# Substitutions in an antibody Fv against a DUF2695 domain-containing protein

Target, a bacterial DUF2695 domain-containing protein: MVPATRNSQSDTSHDRRPPIPLSSLGDIFDHLDRTSMTGYECDHTFALTSTFLQKNNLPVEATLEWLGENGAGCDCEVIFNVCPEWEDAVGYTPPDEDDA

Starting Fv, with heavy (HC) and light (LC) chains each numbered sequentially: VH: EVQLVESGAEVKKPGASVKVSCKASGYTFTSGNIHWVRQAPGQRLEWMGWINLGYDIPKYSQKFQDRVTITRDTSASTAYMELSSLRSEDTAIYYCARVSLEKDDDDDDDEPKLNFYWGQGTLVTVSS VL: QSALTQPASVSGSPGQSITISCTGTSSDPGLLDYVSWFQQHPGKAPKLMLYDVSKRASGVSSRFSGSKSGNTASLTISGLQAEDEADYYCSSPVGHNRGVFGGGTKLTVL

A model of the two together, with the target as the first chain:
Amino acid sequence: MVPATRNSQSDTSHDRRPPIPLSSLGDIFDHLDRTSMTGYECDHTFALTSTFLQKNNLPVEATLEWLGENGAGCDCEVIFNVCPEWEDAVGYTPPDEDDA
Amino acid sequence: EVQLVESGAEVKKPGASVKVSCKASGYTFTSGNIHWVRQAPGQRLEWMGWINLGYDIPKYSQKFQDRVTITRDTSASTAYMELSSLRSEDTAIYYCARVSLEKDDDDDDDEPKLNFYWGQGTLVTVSS
Amino acid sequence: QSALTQPASVSGSPGQSITISCTGTSSDPGLLDYVSWFQQHPGKAPKLMLYDVSKRASGVSSRFSGSKSGNTASLTISGLQAEDEADYYCSSPVGHNRGVFGGGTKLTVL
Repeated sequence: MVPATRNSQSDTSHDRRPPIPLSSLGDIFDHLDRTSMTGYECDHTFALTSTFLQKNNLPVEATLEWLGENGAGCDCEVIFNVCPEWEDAVGYTPPDEDDA
Repeated sequence: EVQLVESGAEVKKPGASVKVSCKASGYTFTSGNIHWVRQAPGQRLEWMGWINLGYDIPKYSQKFQDRVTITRDTSASTAYMELSSLRSEDTAIYYCARVSLEKDDDDDDDEPKLNFYWGQGTLVTVSS
Repeated sequence: QSALTQPASVSGSPGQSITISCTGTSSDPGLLDYVSWFQQHPGKAPKLMLYDVSKRASGVSSRFSGSKSGNTASLTISGLQAEDEADYYCSSPVGHNRGVFGGGTKLTVL
């Protein structure tokens, strides 16, 4: 499904800081990205994100609420909808496997 | 059980294209990923790309992105890898592999387990 | 060139323990947290042995174990047997939906 066309929500949310350090948000993106290669099937929940937040003693409910405000209702939408808007702010640039 | 059967060996000339098929059985085809990995004679395994079968979204290694196309046909339970503009250094065995992270119903542990099943490999020979 | 570096070969005698290393790049400190190990006998497709550093794939003997320390992941085979003679590859996702294999290590059982 195409994300909601209410771009003002996206733009407004980009100005509102997450309730976790930006480095931790980048770590979520990295974890979800690497885990996607395992063929993990998103069950349309935040199962992976929630587990990551719990294991790292980060605020779960507040962070999931913030992710929802930024267009994600599940783990795969964090990558599809949130990561592109925040990738530069968190400095998430995983190394390429092959630069040659 | 889970099986991946690849198409037969191919002999190609430089500049041609090759399309290798990978027919899956023994599981719900749209579950998990199909990865494509090649191995030239005497050389290491080389990852080429993958496709998420549920979303039909392929991803490619930087080395191959200009020459490789990965697709699927759910009605045939088959994934495909097409490599164009072949060169002699593309001579290799091409493997498909099904990768999924699934809970094991026989295990009391709720931890998902990684399943990795390989096709038998397809030899592609590129020569004048 | 690969982000994962392995020795070209290792050898051991039956009954011994051997360790195969897989060294990551310092530019990706998380790389080794997701490492998998594959065994490949000549003429055969690879077989998954370990994933997520230390988790054994289904049906894999407890003689195979994995660990990570600093920027190096290790595959340890105890009670070495002739059938363990094979090539061993480490692999990991490198981000941006991409993966990598190490160069492979040939294990010879003498």

All structures and binding changes described here were computational predictions, not laboratory measurements.

## Round 1

With HC L101Q, HC F116Y and LC N97L, predicted binding improved. LC L97 exchanged a side-chain hydrogen bond to target D33 for packing against D33 and I79. HC Q101 stayed on target Y40 but released T38, HC Y116 only grazed the target, and HC R98 gained a salt bridge to target E41. All three substitutions entered the working design, their individual contributions unresolved.

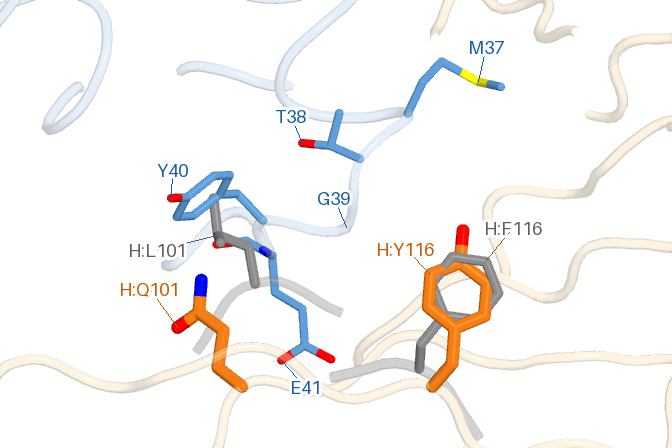
HC L101Q and F116Y near target M37–E41, with the old binder superposed on the new pose (old side chains gray, new ones orange, target residues blue). The close-ups each come from a single predicted structure, whose polar contacts are dashed; the text goes by what most predictions agree on, which may be fewer bonds.

## Round 2

The variant with HC G32R, LC Y34N and LC D52E showed far poorer predicted binding and was discarded. LC Y34 had hydrogen-bonded to target H31, and LC D52 to target Y40. Altered side-chain lengths may have disrupted those bonds, but the variant could not be placed reliably.

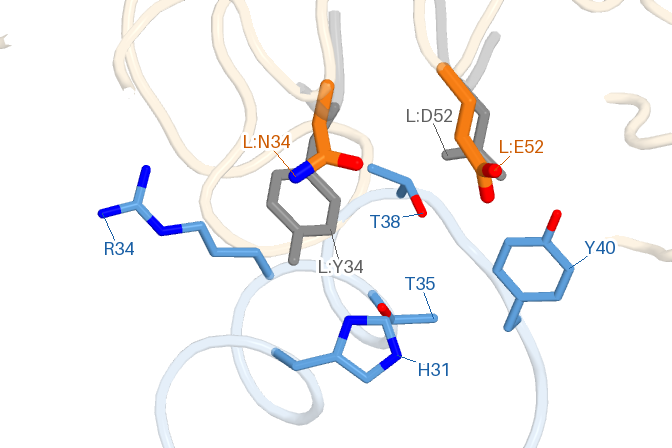
LC Y34N and D52E, superposed on the earlier pose, near target H31, R34 and Y40.

## Round 3

For predicted binding, combining HC Y55R, HC V99I and LC V100F was very harmful, and none was retained. HC Y55 had lain against target C76, E77 and F80, hydrogen-bonding to E77. Without a dependable model of the new complex, the loss could not be assigned to any one change.

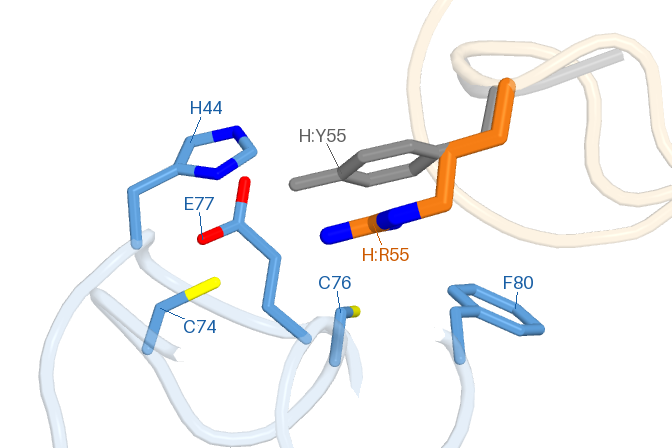
HC Y55R, superposed on the earlier pose, near target C76, E77 and F80.

## Round 4

Here LC G30Y and LC G99R raised predicted binding, and both joined the working design. Each glycine had scarcely reached the target. LC Y30 now rested against target R34, while LC R99 packed against target M37 and hydrogen-bonded to its backbone. The added side chains plausibly filled unused space, with arginine offering both an aliphatic stem and a hydrogen-bond donor.

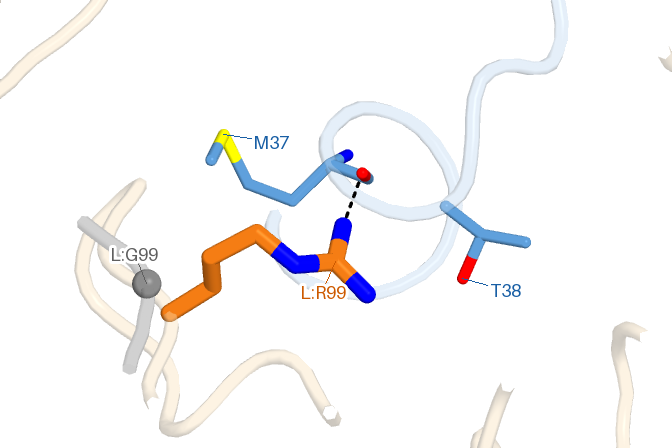
LC G99R beside target M37 and T38.

## Round 5

In the variant with HC H35V, HC V99T and LC L97S, the modelled interaction was strengthened. HC T99, similar in shape to valine, kept its packing against target G39 and added a hydrogen bond to that backbone. LC S97 traded nonpolar contacts for hydrogen bonds to target D33, while HC V35 lost touch with target M37. The polar gains may have outweighed the lost packing, and all three substitutions were carried forward.

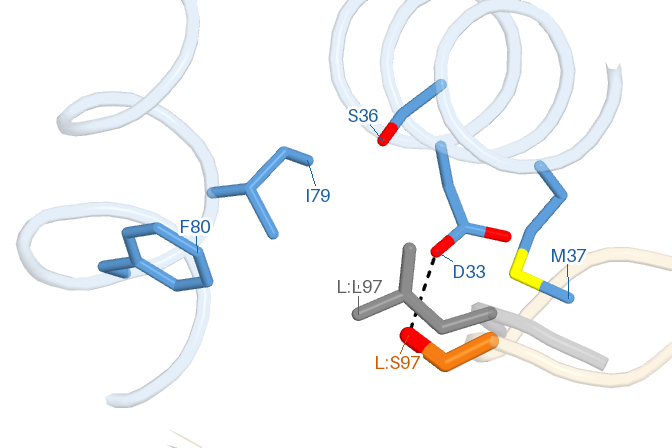
LC L97S near target D33, M37 and I79.

## Round 6

With HC N52T, LC G95L and LC R98Q, predicted binding suffered, so the working design stood. HC T52 lost the asparagine's contact with target F80, and nearby HC Y55 disengaged from target E77. LC Q98 made no lasting contact. New packing, including LC L95 against target D30, apparently did not compensate.

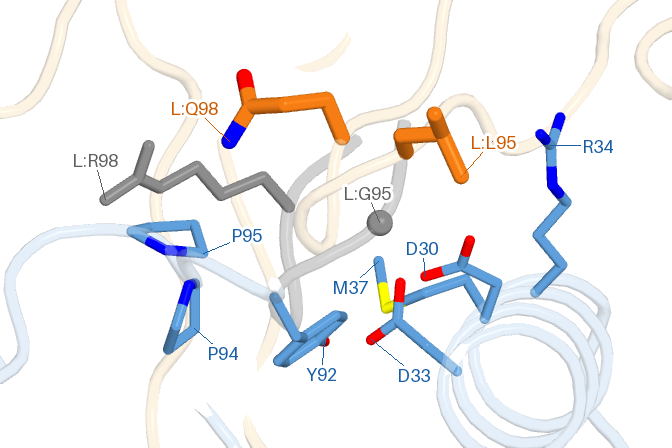
LC G95L and R98Q near target D30, D33, M37 and P95.

## Round 7

The LC Y34D, R98P and R99H variant showed much poorer predicted binding and was dropped. No reliable complex emerged. LC Y34 and R99 had hydrogen-bonded to target H31 and the M37 backbone, respectively. Shorter replacements may have fallen out of reach, or proline may have distorted CDR-L3.

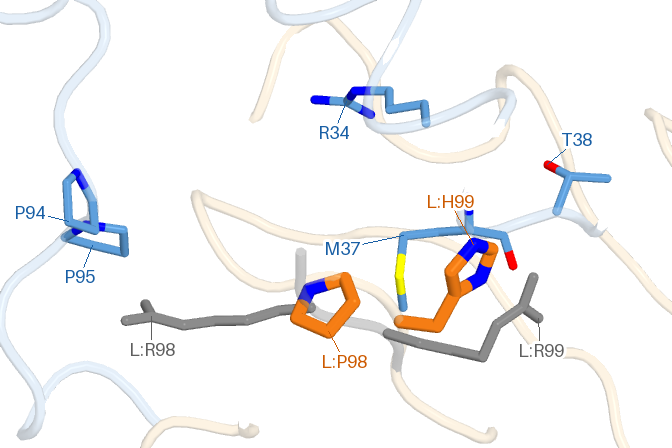
LC R99H and R98P, superposed on the earlier pose, near target M37, P94 and P95.

## Round 8

For predicted binding, HC N52Q with LC Y51F and LC R98P was severely harmful, and the set was rejected. HC N52 had contacted target F80, and LC Y51 target T38 and Y40, whereas LC R98 had only brushed the surface. The new binding geometry was uncertain, though proline could have altered its loop without removing a substantial contact.

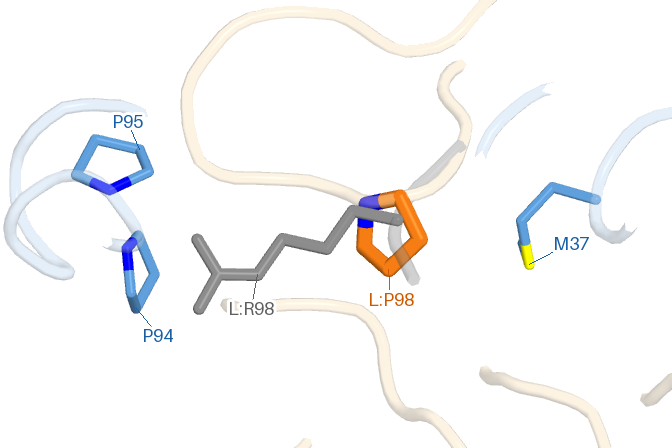
LC R98P, superposed on the earlier pose, near target M37, P94 and P95.

## Round 9

Here HC Q101Y, LC Y30R and LC G95R sharply lowered predicted binding and were not kept. HC Q101 had packed against target Y40 and hydrogen-bonded to the E41 backbone. LC G95 had sat close to target D30, D33, R34 and Y92, where arginine might have been too bulky, but no trustworthy structure was available to check this.

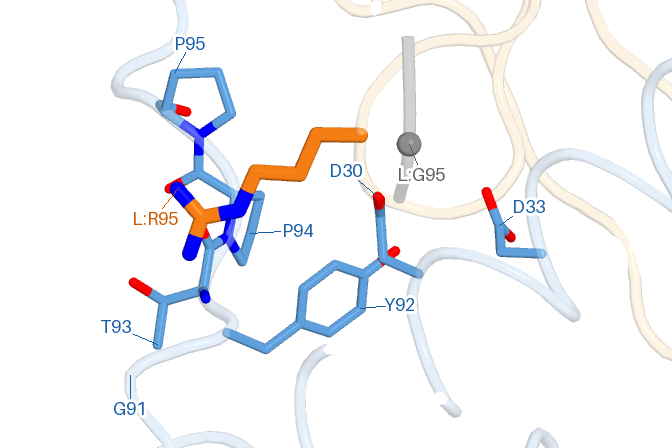
LC G95R, superposed on the earlier pose, near target D30, D33 and Y92.

## Round 10

In the variant with HC N52Q, LC H96G and LC S97R, the predicted interaction was greatly weakened. LC G96 gave up the histidine's hydrogen bonds and its packing along target Y92–P94. LC R97 reached target M37 and F80 but no longer bonded to D33. Because HC Q52 still contacted target F80, the CDR-L3 losses seemed the likelier cause. The working design was unchanged.

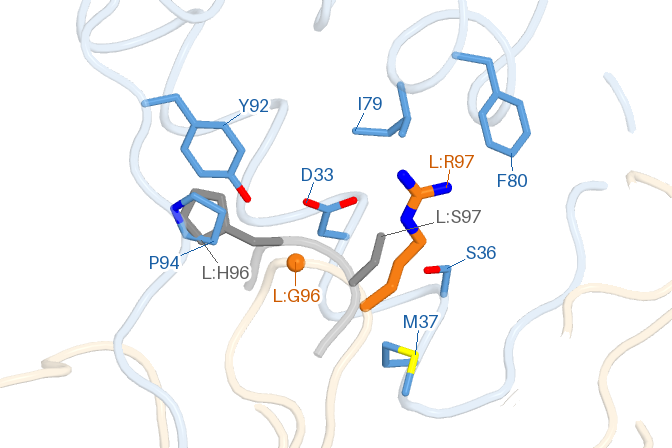
LC H96G and S97R near target D33, M37, F80, Y92 and P94.

## Round 11

With HC N52W, HC Q101N and LC V94E, predicted binding suffered heavily, and the variant was set aside. HC W52 lay against target S36 and C76 instead of F80, while HC N101 preserved the glutamine's contacts. LC E94 approached target D98, a like charge. Packing against target M37 and T38 also diminished elsewhere, suggesting that bulk or repulsion had shifted the interface.

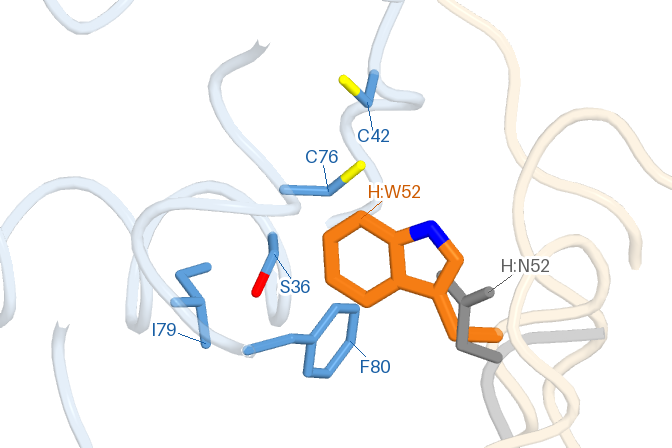
HC N52W near target S36, C76 and F80.

## Round 12

The LC Y30T and Y51H variant showed essentially unchanged predicted binding and was not adopted. LC T30 gained a hydrogen bond to target R34. LC H51 replaced packing against target T38 and Y40 with a hydrogen bond to Y40, while LC K55 lost its own bond to that residue. Gains and losses appeared to cancel.

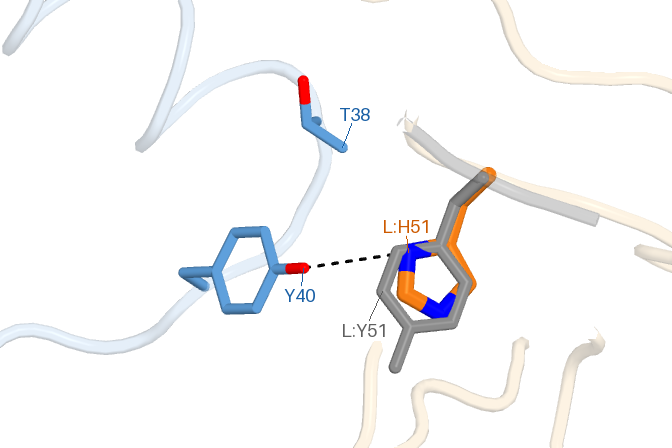
LC Y51H beside target T38 and Y40.

## Round 13

For predicted binding, the combination of HC S31G, Y55E and T99D was very harmful and was abandoned. HC D99 lost the threonine's hydrogen bond to the target G39 backbone, HC E55 held only target F80, and HC G31 lost a marginal contact with target E41. Aspartate cannot normally replace a hydroxyl as a donor, and added negative charge may have suited this acidic target poorly.

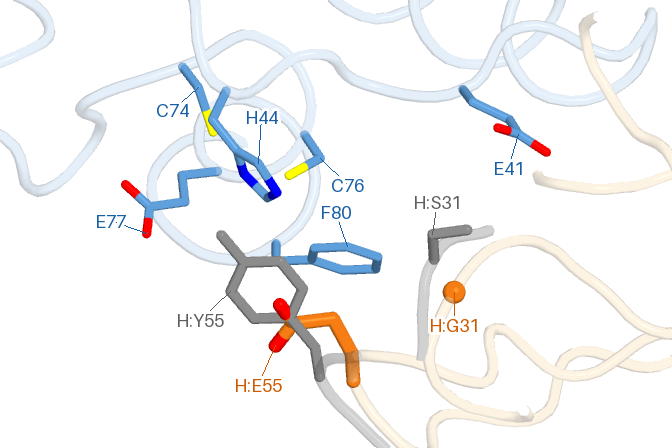
HC Y55E and S31G near target E41, C76, E77 and F80.

## Round 14

Here HC S31T, HC I57V and LC P93L greatly lowered predicted binding, leaving the working design in place. LC P93 had packed against target R34 and M37, with a backbone hydrogen bond to R34, and HC I57 had contacted target F80. Losing proline's rigidity was a plausible cause, although the complex could not be modelled with confidence.

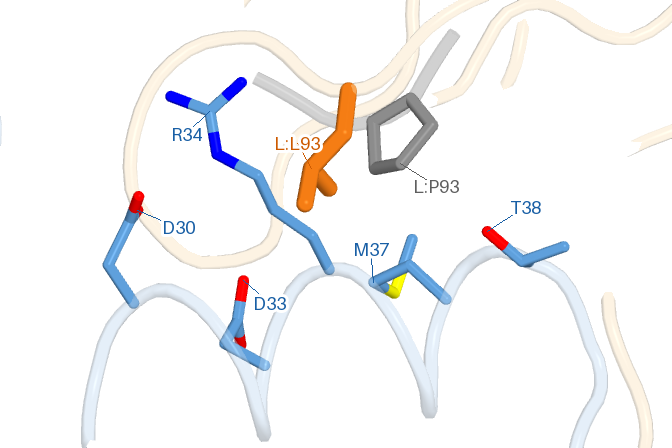
LC P93L, superposed on the earlier pose, near target R34 and M37.

## Round 15

In the variant with HC Y55E, LC Y30R and LC A57P, the predicted interaction was roughly preserved. HC E55 gave up the tyrosine's contacts, while LC R30 formed salt bridges to target D27 and D30, albeit close to the like-charged R34. LC position 57 stayed off the interface. Neither HC Y55E nor LC Y30R was therefore invariably damaging, but the variant was not taken forward.

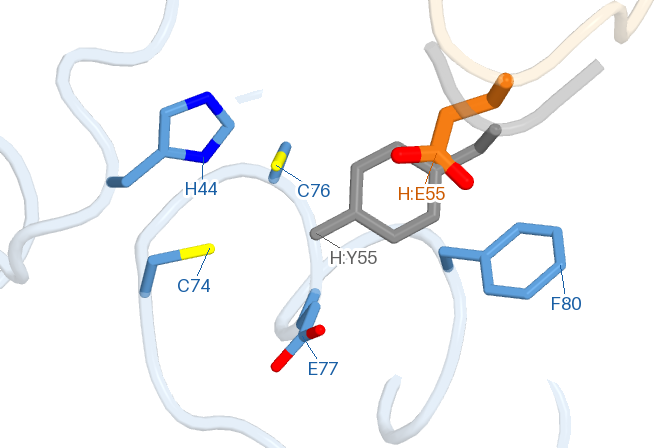
HC Y55E near target C76, E77 and F80.

## Round 16

With HC Q101H, LC V94M and LC R99V, predicted binding was largely unaffected, and the working design stood. HC H101 and LC V99 kept packing against target Y40 and M37, respectively, but lost their hydrogen bonds to the target backbone. A new backbone hydrogen bond from LC M94 to target R34 may have helped offset this.

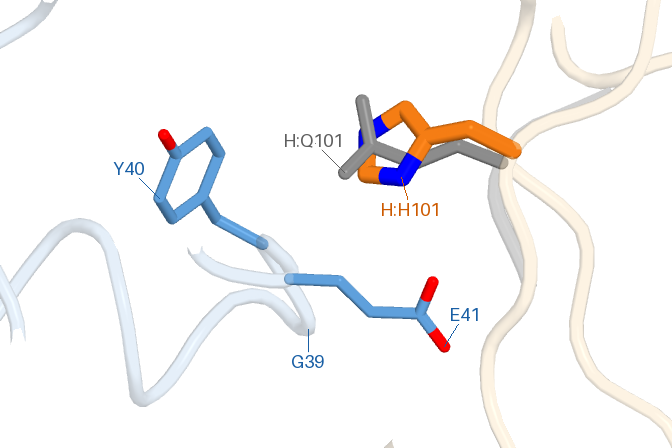
HC Q101H beside target G39, Y40 and E41.

## Round 17

The LC Y34L, P93R and G95I variant showed far poorer predicted binding and was discarded. All three original residues had bordered target R34. Arginine could have repelled it, isoleucine could have crowded the loop, and leucine offered no polar group for target H31. The variant's placement was too uncertain to distinguish these possibilities.

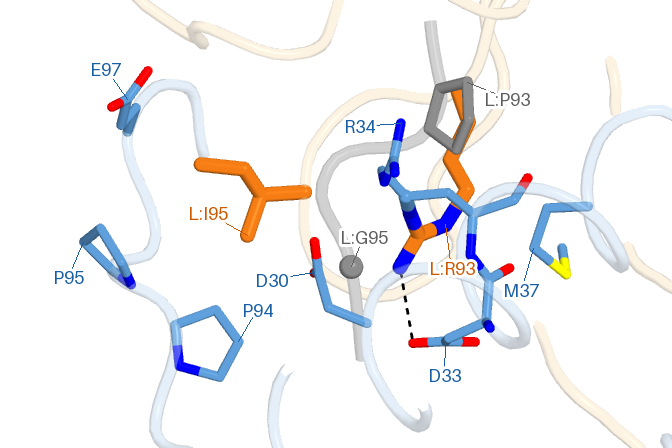
LC P93R and G95I near target D30, D33, R34 and M37.

## Round 18

For predicted binding, HC Y55H with HC T99S and LC Y34Q was inconsequential, and none was adopted. HC S99 preserved the hydrogen bond to target G39, consistent with a role for the hydroxyl. HC H55 retained only target F80. LC Q34 stayed against target R34 and bonded to T35 and T38 instead of H31.

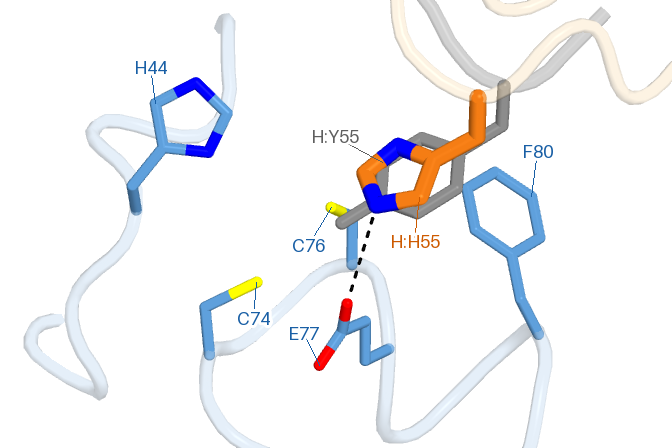
HC Y55H near target C76, E77 and F80.

## Final design and target preferences

The best design was that of round 5, with far better predicted binding than the start. It carried HC H35V, V99T, L101Q and F116Y, and LC G30Y, N97S and G99R.

Final sequence: VH: EVQLVESGAEVKKPGASVKVSCKASGYTFTSGNIVWVRQAPGQRLEWMGWINLGYDIPKYSQKFQDRVTITRDTSASTAYMELSSLRSEDTAIYYCARTSQEKDDDDDDDEPKLNYYWGQGTLVTVSS VL: QSALTQPASVSGSPGQSITISCTGTSSDPYLLDYVSWFQQHPGKAPKLMLYDVSKRASGVSSRFSGSKSGNTASLTISGLQAEDEADYYCSSPVGHSRRVFGGGTKLTVL

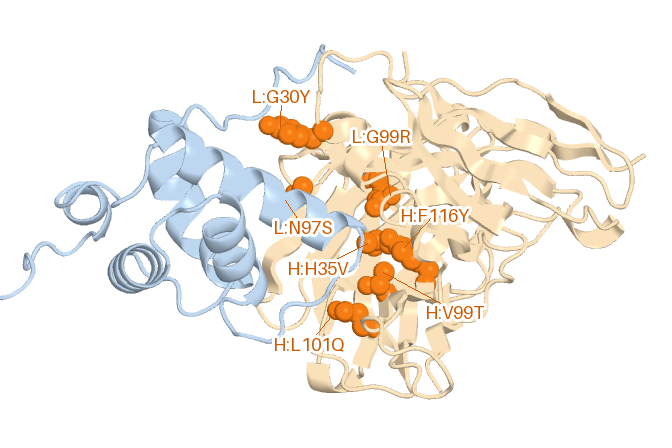
The final complex, with the target pale blue, the binder pale orange and side chains differing from the start as orange spheres.

Because substitutions always came in groups, preferences at single positions remained inferences. Along target D33–M37, the predictions favored a CDR-L3 with rigid LC P93, small G95 and hydrogen-bonding S97, with LC H96 extending to target Y92–P94. Target M37 was covered by HC W47 and W50 and by LC position 99, where arginine or valine served. LC D28 paired with target R34, and LC position 34 accommodated a long polar residue, tyrosine or glutamine.

At target G39–E41, the predictions favored a small hydroxyl side chain at HC 99, glutamine or histidine at HC 101, and positive HC R98 opposite the glutamate. HC N52, Y55 and I57 surrounded target F80, with position 55 tolerating some variation.

The predictions argued against replacing HC N52, LC P93 or LC H96, enlarging LC G95, or introducing proline at LC 98 or aspartate at HC 99. Each appeared only in variants predicted to bind more weakly.